The binder, a nanobody, covers a surface of a PqqD family protein made up of beta strands, the loops around them and a neighbouring, partly hydrophobic patch of helices.

Target sequence: MMRPKRNPDVQTKMLPDGHVVIFSKQSDWAHTITPLAAIAWEFCDGEHSVDEIVSQVLAYSSDSTAAEIQPAICELLNDFAQGGLVSDTSA

Starting nanobody: QVQLQESGGGLVQAGGSLRLSCAASGRTFSTYDMGWFRQAPGKEREFVAAVSGSGGATYNADSVKGRFTISRDNAKNTVSLQMNSLKPEDTAVYYCAAAVRTSWLFRAWIYWGQGTQVTVSS

The two are predicted to dock like this:
Amino acid sequence: MMRPKRNPDVQTKMLPDGHVVIFSKQSDWAHTITPLAAIAWEFCDGEHSVDEIVSQVLAYSSDSTAAEIQPAICELLNDFAQGGLVSDTSA
Amino acid sequence: QVQLQESGGGLVQAGGSLRLSCAASGRTFSTYDMGWFRQAPGKEREFVAAVSGSGGATYNADSVKGRFTISRDNAKNTVSLQMNSLKPEDTAVYYCAAAVRTSWLFRAWIYWGQGTQVTVSS
């Protein structure tokens, strides 16, 4: 996944504490993501590489190190792709 | 895998209260996030509230904030939703759900109960 882009048919709702609920038309499942993950989700616009997304999340994190955040965001982006929530637009 | 069964739904007047309960079966209940979703006739299913398996942190939809409280009892494998100050727009089928942890940042809600009807009359 080089430049993930949110699928246009997902529906999202931000909760008061910054969690985001995601409903996909492609499955019966719902998803929730933490506020930190919501930052990554916002940068899944087809215009940012994985490395750029990690950098953006690190810039917003005040209490975590790159060693903790980078692998977590990489796993998160894989989870987005496996769940059908994003696609790769860099082909 | 986990099986979920809701109870406690019914008819209540506006301003009243109900407490929904969800019994979960299966191993490792404490590792699932538990939650409630609802669906009114002719509308999309919507998120209501969730409680994490670890730490017990909660989050909720804006429309129910301050009125609904989710809680869990890991010893009894149950999750509950206390609904106060009910309004006619809270009328819906309420579904208990469990999320599989795929990472600490992401939850997939894939186990669902059969639902319990809540009807709030004006």
């Amino acid at each position: 996944m080089m430049r993930p882009k949110r699928n246009p048919d997902v529906q999202t709702k931000m909760l008061p504490d910054g969690h985001v609920v995601i409903f996909s038309k492609q499955s019966d499942w719902a998803h929730t993501i933490t506020p930190l993950a919501a930052i990554a989700w916002e940068f899944c616009d087809g215009e940012h590489s994985v490395d750029e997304i990690v950098s953006q999340v690190l810039a917003y994190s005040s209490d975590s190190t790159a060693a903790e955040i980078q692998p977590a965001i990489c796993e998160l982006l894989n989870d987005f792709a496996q769940g059908g929530l994003v696609s790769d637009t860099s082909a | 895998q986990v099986q979920l069964q809701e109870s406690g739904g019914g008819l209540v007047q506006a301003g009243g209260s109900l407490r929904l309960s969800c019994a979960a079966s299966g191993r490792t209940f404490s590792t699932y996030d538990m939650g409630w979703f609802r669906q009114a006739p002719g509308k999309e299913r919507e998120f209501v509230a969730a409680v994490s398996g670890s730490g017990g942190a909660t989050y909720n939809a804006d429309s129910v904030k301050g009125r609904f409280t989710i809680s869990r009892d890991n010893a009894k494998n149950t999750v509950s939703l206390q609904m106060n100050s009910l309004k006619p727009e809270d009328t819906a089928v309420y579904y208990c759900a469990a999320a599989v942890r795929t990472s600490w940042l992401f939850r997939a809600w894939i186990y669902w109960g059969q639902g319990t009807q809540v009807t709030v009359s004006s």

The binder's CDR3 loop hydrogen-bonds, backbone to backbone, with target Ala30, Thr32 and Thr34, while CDR2 and the framework meet the adjoining strands and loops. Numbering is sequential along each chain. All structures and outcomes here are computed, and none has been checked by experiment. Each mutant is compared with its parent, the best design so far.

Can Y59R with S103R be regarded as beneficial for engaging the target? No, the pair is predicted to be detrimental. In CDR2, Tyr59 lies against target Leu15, His19 and Thr32, hydrogen-bonding to the last. Arg59 gives up Leu15 and Thr32 for a hydrogen bond to His19 and a salt bridge to target Asp17. In CDR3, Arg103 pairs with target Glu75, which serine only grazed. These salt bridges may not repay the lost packing, and the parent stays.

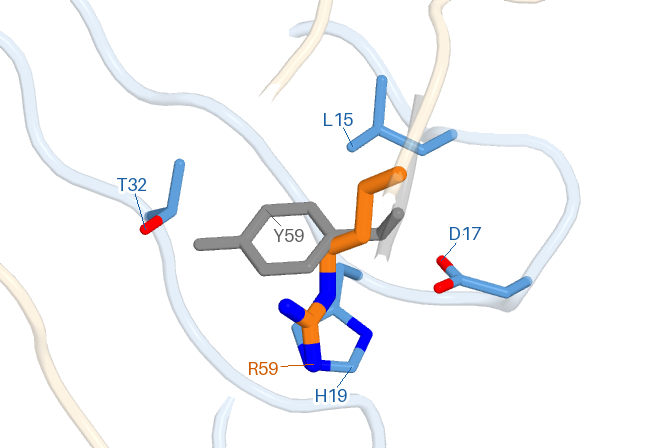
Y59R is shown with the old side chain in gray, the new in orange, and target Leu15, Asp17, His19 and Thr32 in blue. Only one of the repeated predictions is pictured each time, with dashes for its possible hydrogen bonds; the text follows the consensus of the predictions, so the two can differ.

Does the mutant with L105F and F106N retain less affinity than the parent? Yes, it is predicted to retain far less, and is dropped. In the parent's CDR3, Leu105 touches target Ala37, Ala72 and Leu76, among others, and Phe106 nestles against Ile33, Leu76 and Phe80. The mutant cannot be placed reliably. Crowding at 105 or a polar amide in the greasy site at 106 could be responsible.

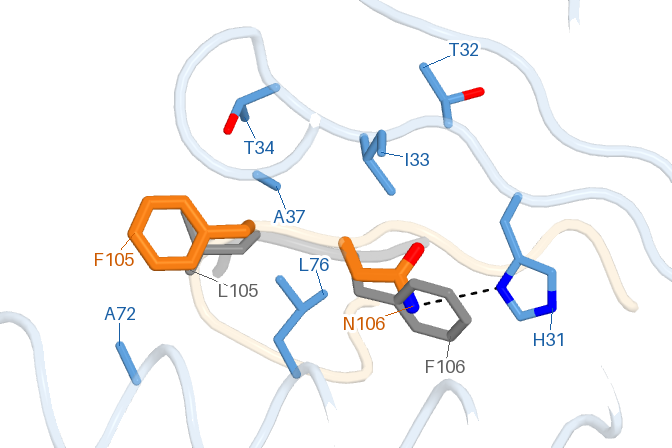
L105F and F106N are shown with target His31, Ile33, Thr34, Ala72 and Leu76.

How do Y59L and F106M alter the interaction? The modelled interaction is enhanced, and this mutant becomes the parent. Leu59 keeps target Leu15 and His19 but loses Thr32. Met106 keeps target His31, Ile33, Leu76, Asp79 and Phe80, losing only Leu85, and binder Trp112 gains a hydrogen bond to the backbone of target Asp28. Flexible methionine may fit better than a rigid ring, though neither substitution is tested alone.

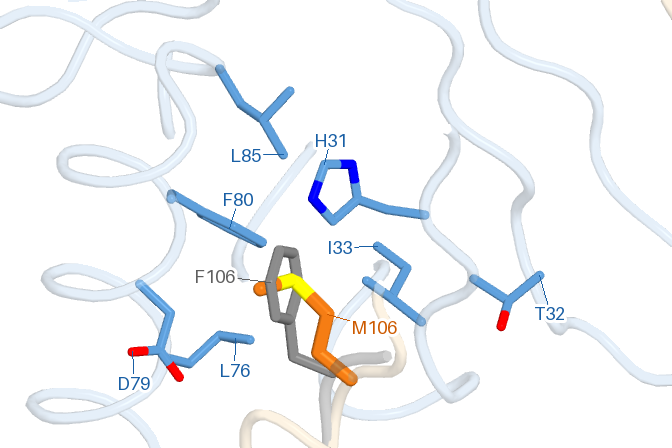
F106M is shown among target His31, Ile33, Leu76, Asp79, Phe80 and Leu85.

Does L59Y with R107K raise, lower or preserve binding? It lowers predicted binding, so the parent stands. The restored Tyr59 touches target Asp17 and His19, without leucine's contact to Leu15. Lys107 in CDR3 keeps arginine's backbone bond to target Thr32. Other packing slips, including binder Asp62 against target Pro16, but either substitution could be the cause.

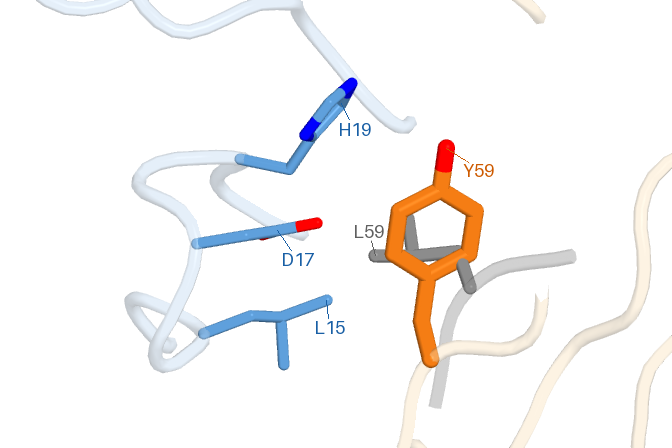
L59Y is shown beside target Leu15, Asp17 and His19.

With W109G and I110D, does the binder become less sticky toward the target? Yes, far less sticky in the prediction, and both are discarded. In CDR3, Trp109 spreads over target Ala30, His31 and Thr32 and hydrogen-bonds to Thr32, while Ile110 leans on target Trp29. No dependable bound structure emerges for the mutant, plausibly because so much nonpolar surface is gone.

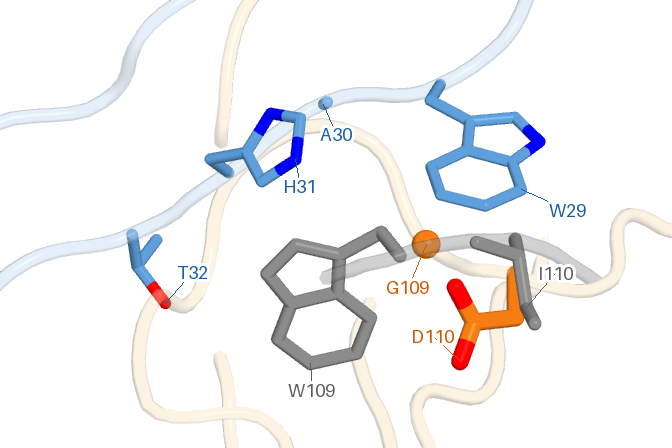
W109G and I110D are laid onto the parent's pose, by target Trp29, Ala30, His31 and Thr32.

Is the interaction likely to be reinforced by L59P and W104D? Yes, it is predicted to be reinforced, and both are carried forward. Pro59 rests on target Asp17 in place of Leu15 and His19. In CDR3, Trp104 touched target Ala72, whereas Asp104 only brushes Thr34. Binder Met106 also loses target Asp79, so the contacts do not explain the gain.

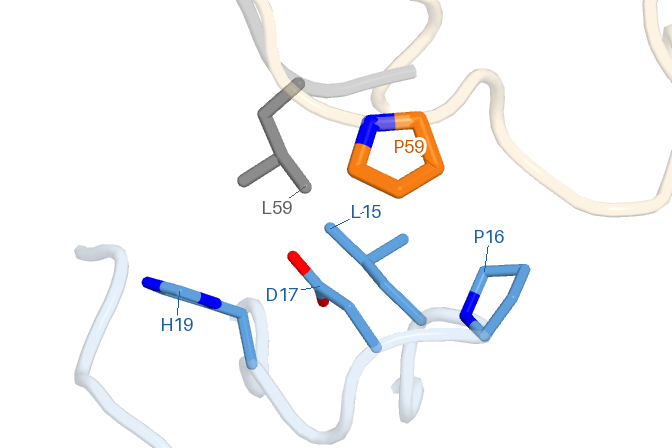
L59P is shown near target Leu15, Pro16, Asp17 and His19.

Can I110T be considered beneficial for engaging the target? No, it is computed to be detrimental, and isoleucine stays. Ile110 sits against target Trp29, but the smaller, more polar threonine finds no lasting partner. Binder Trp109 also loses its packing against target Thr32, and binder Trp112 its bond to target Asp28, suggesting that isoleucine helps seat its neighbours.

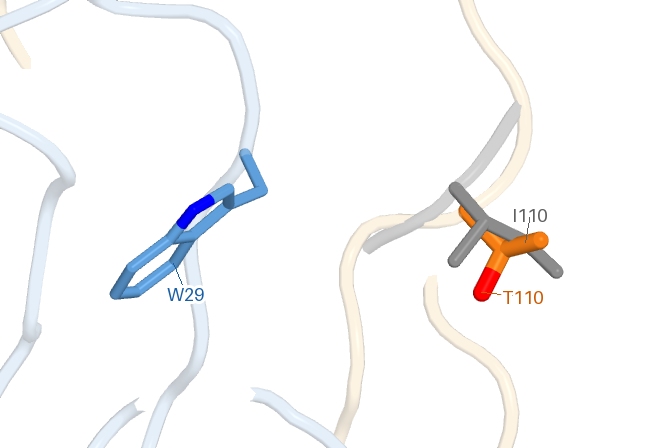
I110T is shown next to target Trp29.

Does the mutant with L105P and A108G hold less affinity than the parent? Yes, its predicted affinity is far lower, and it is set aside. The binder shifts, with Pro105 meeting target Glu68 and Ile69 where leucine met Ala72 and Leu76. In CDR3, Ala108 only skimmed target Trp29 to His31, while Gly108 bonds to the backbone of target Thr32. Some framework packing is lost too. Proline restricts a backbone and glycine frees it, so either may reshape the loop.

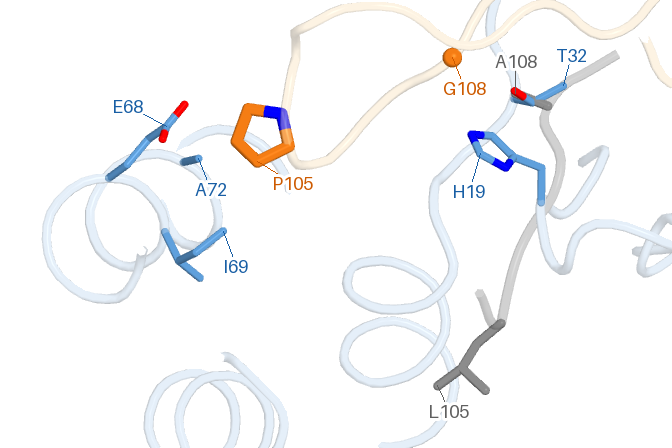
L105P and A108G are shown with the parent laid onto the new pose, near target His19, Thr32, Glu68, Ile69 and Ala72.

How does D104E alter the interaction? It leaves the modelled interaction essentially unaltered, and the parent keeps aspartate. Both acidic side chains merely graze target Thr34, so the extra length probably has little to act on.

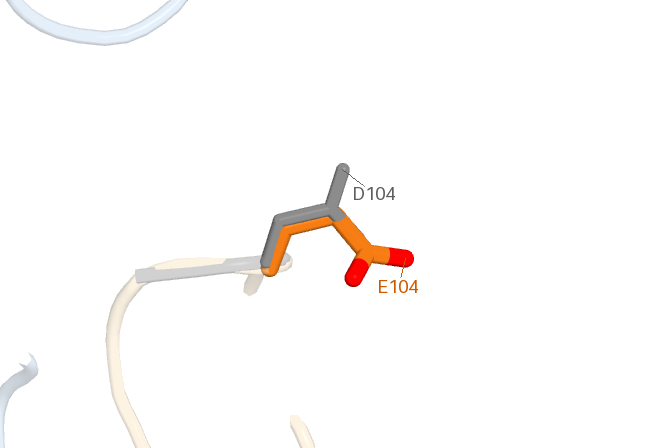
D104E is shown with no target residue close enough to draw.

Does W109E raise, lower or preserve binding? It sharply lowers predicted binding and is rejected. Tryptophan's broad ring covers target Ala30 to Thr32, and the glutamate mutant has no trustworthy placement. A smaller, charged side chain seems a poor replacement for that cover.

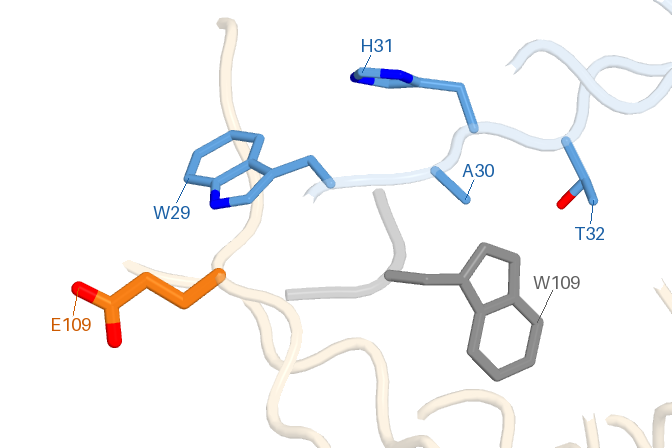
W109E is laid onto the parent's pose, by target Trp29, Ala30, His31 and Thr32.

With S103F and L105Q, does the binder become less sticky? Yes, it is expected to be much less sticky, and the parent remains. Phe103 gains packing that serine lacked, against target Ala72, Glu75 and Leu76. Gln105 keeps the backbone bond to target Thr34 and adds a hydrogen bond there, but abandons Ala72 and Leu76. Binder Met106 loses Leu76 as well. The new ring apparently cannot stand in for leucine's hydrophobic fit, although the two effects are not separated.

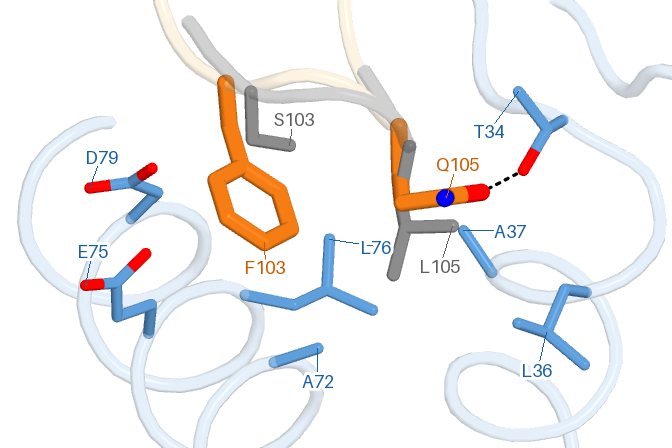
S103F and L105Q are shown with target Thr34, Ala72, Glu75, Leu76 and Asp79.

Is the interaction likely to be reinforced by A108P? No, it is predicted to be severely undermined, so alanine stays. Pro108 presses on target Trp29, which alanine scarcely reached, while binder Trp112 loses its bond to target Asp28. These small changes hardly explain so large a drop. Proline may strain the backbone between binder Arg107 and Trp109, both of which pair with the target strand.

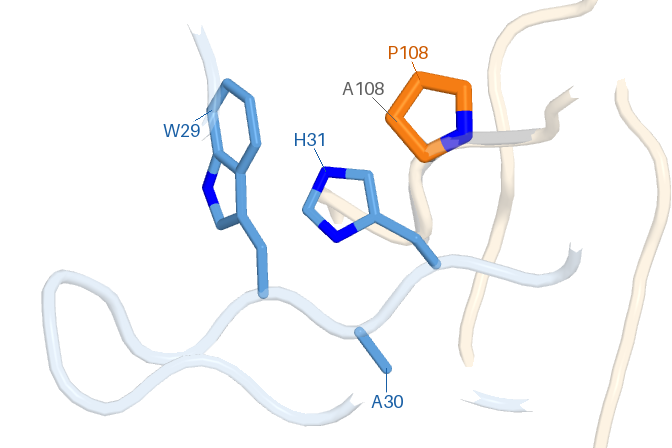
A108P is shown beside target Trp29, Ala30 and His31.

Can W109L be regarded as beneficial for engaging the target? No, it is predicted to be highly detrimental and is not kept. Without tryptophan over target Ala30 to Thr32, the binder again finds no convincing position. Since leucine is also nonpolar, the site probably needs the ring's breadth, its hydrogen-bond donor, or both.

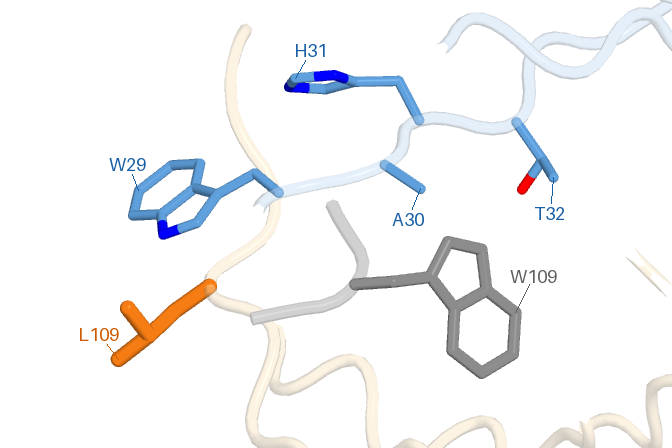
W109L is laid onto the parent's pose, by target Trp29, Ala30, His31 and Thr32.

Does the A108R mutant retain less affinity than the parent? No, it is predicted to hold more, and it becomes the parent. Where alanine made only glancing contact, Arg108 lies along target Trp29 and His31 and hydrogen-bonds to His31 and the backbone of target Asp79. Binder Thr102 and Met106 also regain contact with Asp79. Arginine's long stem and polar tip appear well suited to reaching both strand and helix.

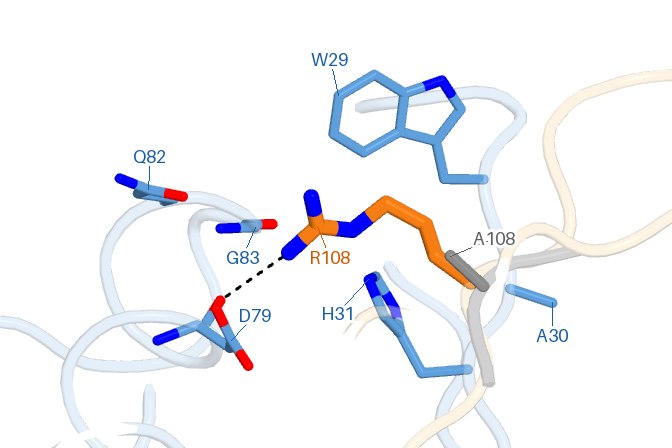
A108R is shown with target Trp29, His31, Asp79, Gln82 and Gly83.

How does R107Y alter the interaction? The computed interaction is diminished, and arginine is retained. Tyr107 keeps the backbone bond to target Thr32 and adds packing there, but binder Trp109 loses its own packing on Thr32, and framework Glu44 its hydrogen bond to target Gln11. The two aromatic rings may compete for the same surface.

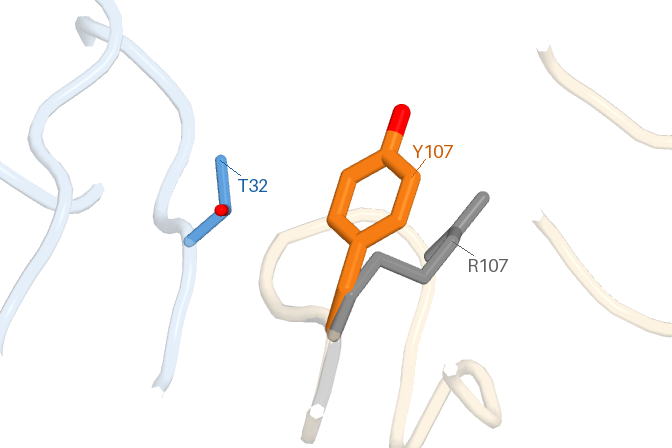
R107Y is shown next to target Thr32.

Does P59A with D104I raise, lower or preserve binding? It greatly lowers predicted binding, and neither is adopted. Ala59 loses proline's contact with target Asp17, while Ile104, much like aspartate, only skims target Thr34, along with Ala72. Binder Glu44 loses its bond to target Gln11, and binder Trp109 its packing on target Thr32. Proline's rigidity or the acidic charge may matter, but the contacts do not settle which.

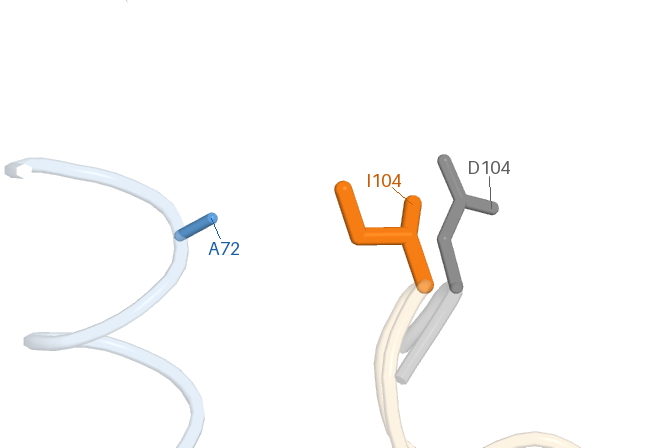
D104I is shown near target Ala72.

The best design overall carries Y59P, W104D, F106M and A108R. It is predicted to bind far better than the start, with a confidently modelled interface.

Final sequence: QVQLQESGGGLVQAGGSLRLSCAASGRTFSTYDMGWFRQAPGKEREFVAAVSGSGGATPNADSVKGRFTISRDNAKNTVSLQMNSLKPEDTAVYYCAAAVRTSDLMRRWIYWGQGTQVTVSS

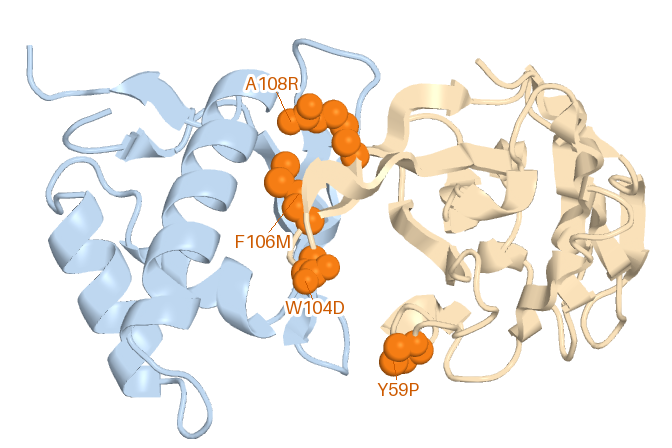
The whole final complex is shown with the target in pale blue, the binder in pale orange and the side chains that differ from the start as orange spheres.

Against this target, the predictions favor a CDR3 whose backbone at 105, 107 and 109 pairs with target Thr34, Thr32 and Ala30. Toward the helical patch around target Leu76, they favor hydrophobic side chains, with leucine at 105 and methionine at 106, though these positions change only alongside others. Single substitutions give firmer support for tryptophan at 109 over the strand, isoleucine at 110 against target Trp29, and arginine at 108 reaching target His31 and Asp79. Framework Phe37, Phe47 and Trp112, never varied, supply the flanking packing. Proline at 59 and an acidic residue at 104 are favored as a pair.

The predictions disfavor proline at 108, tyrosine at 107 and smaller side chains at 109 or 110, as well as the mutants that put proline at 105 or a polar residue at 105 or 106. They suggest that a new salt bridge or aromatic contact is worth little if the existing packing gives way.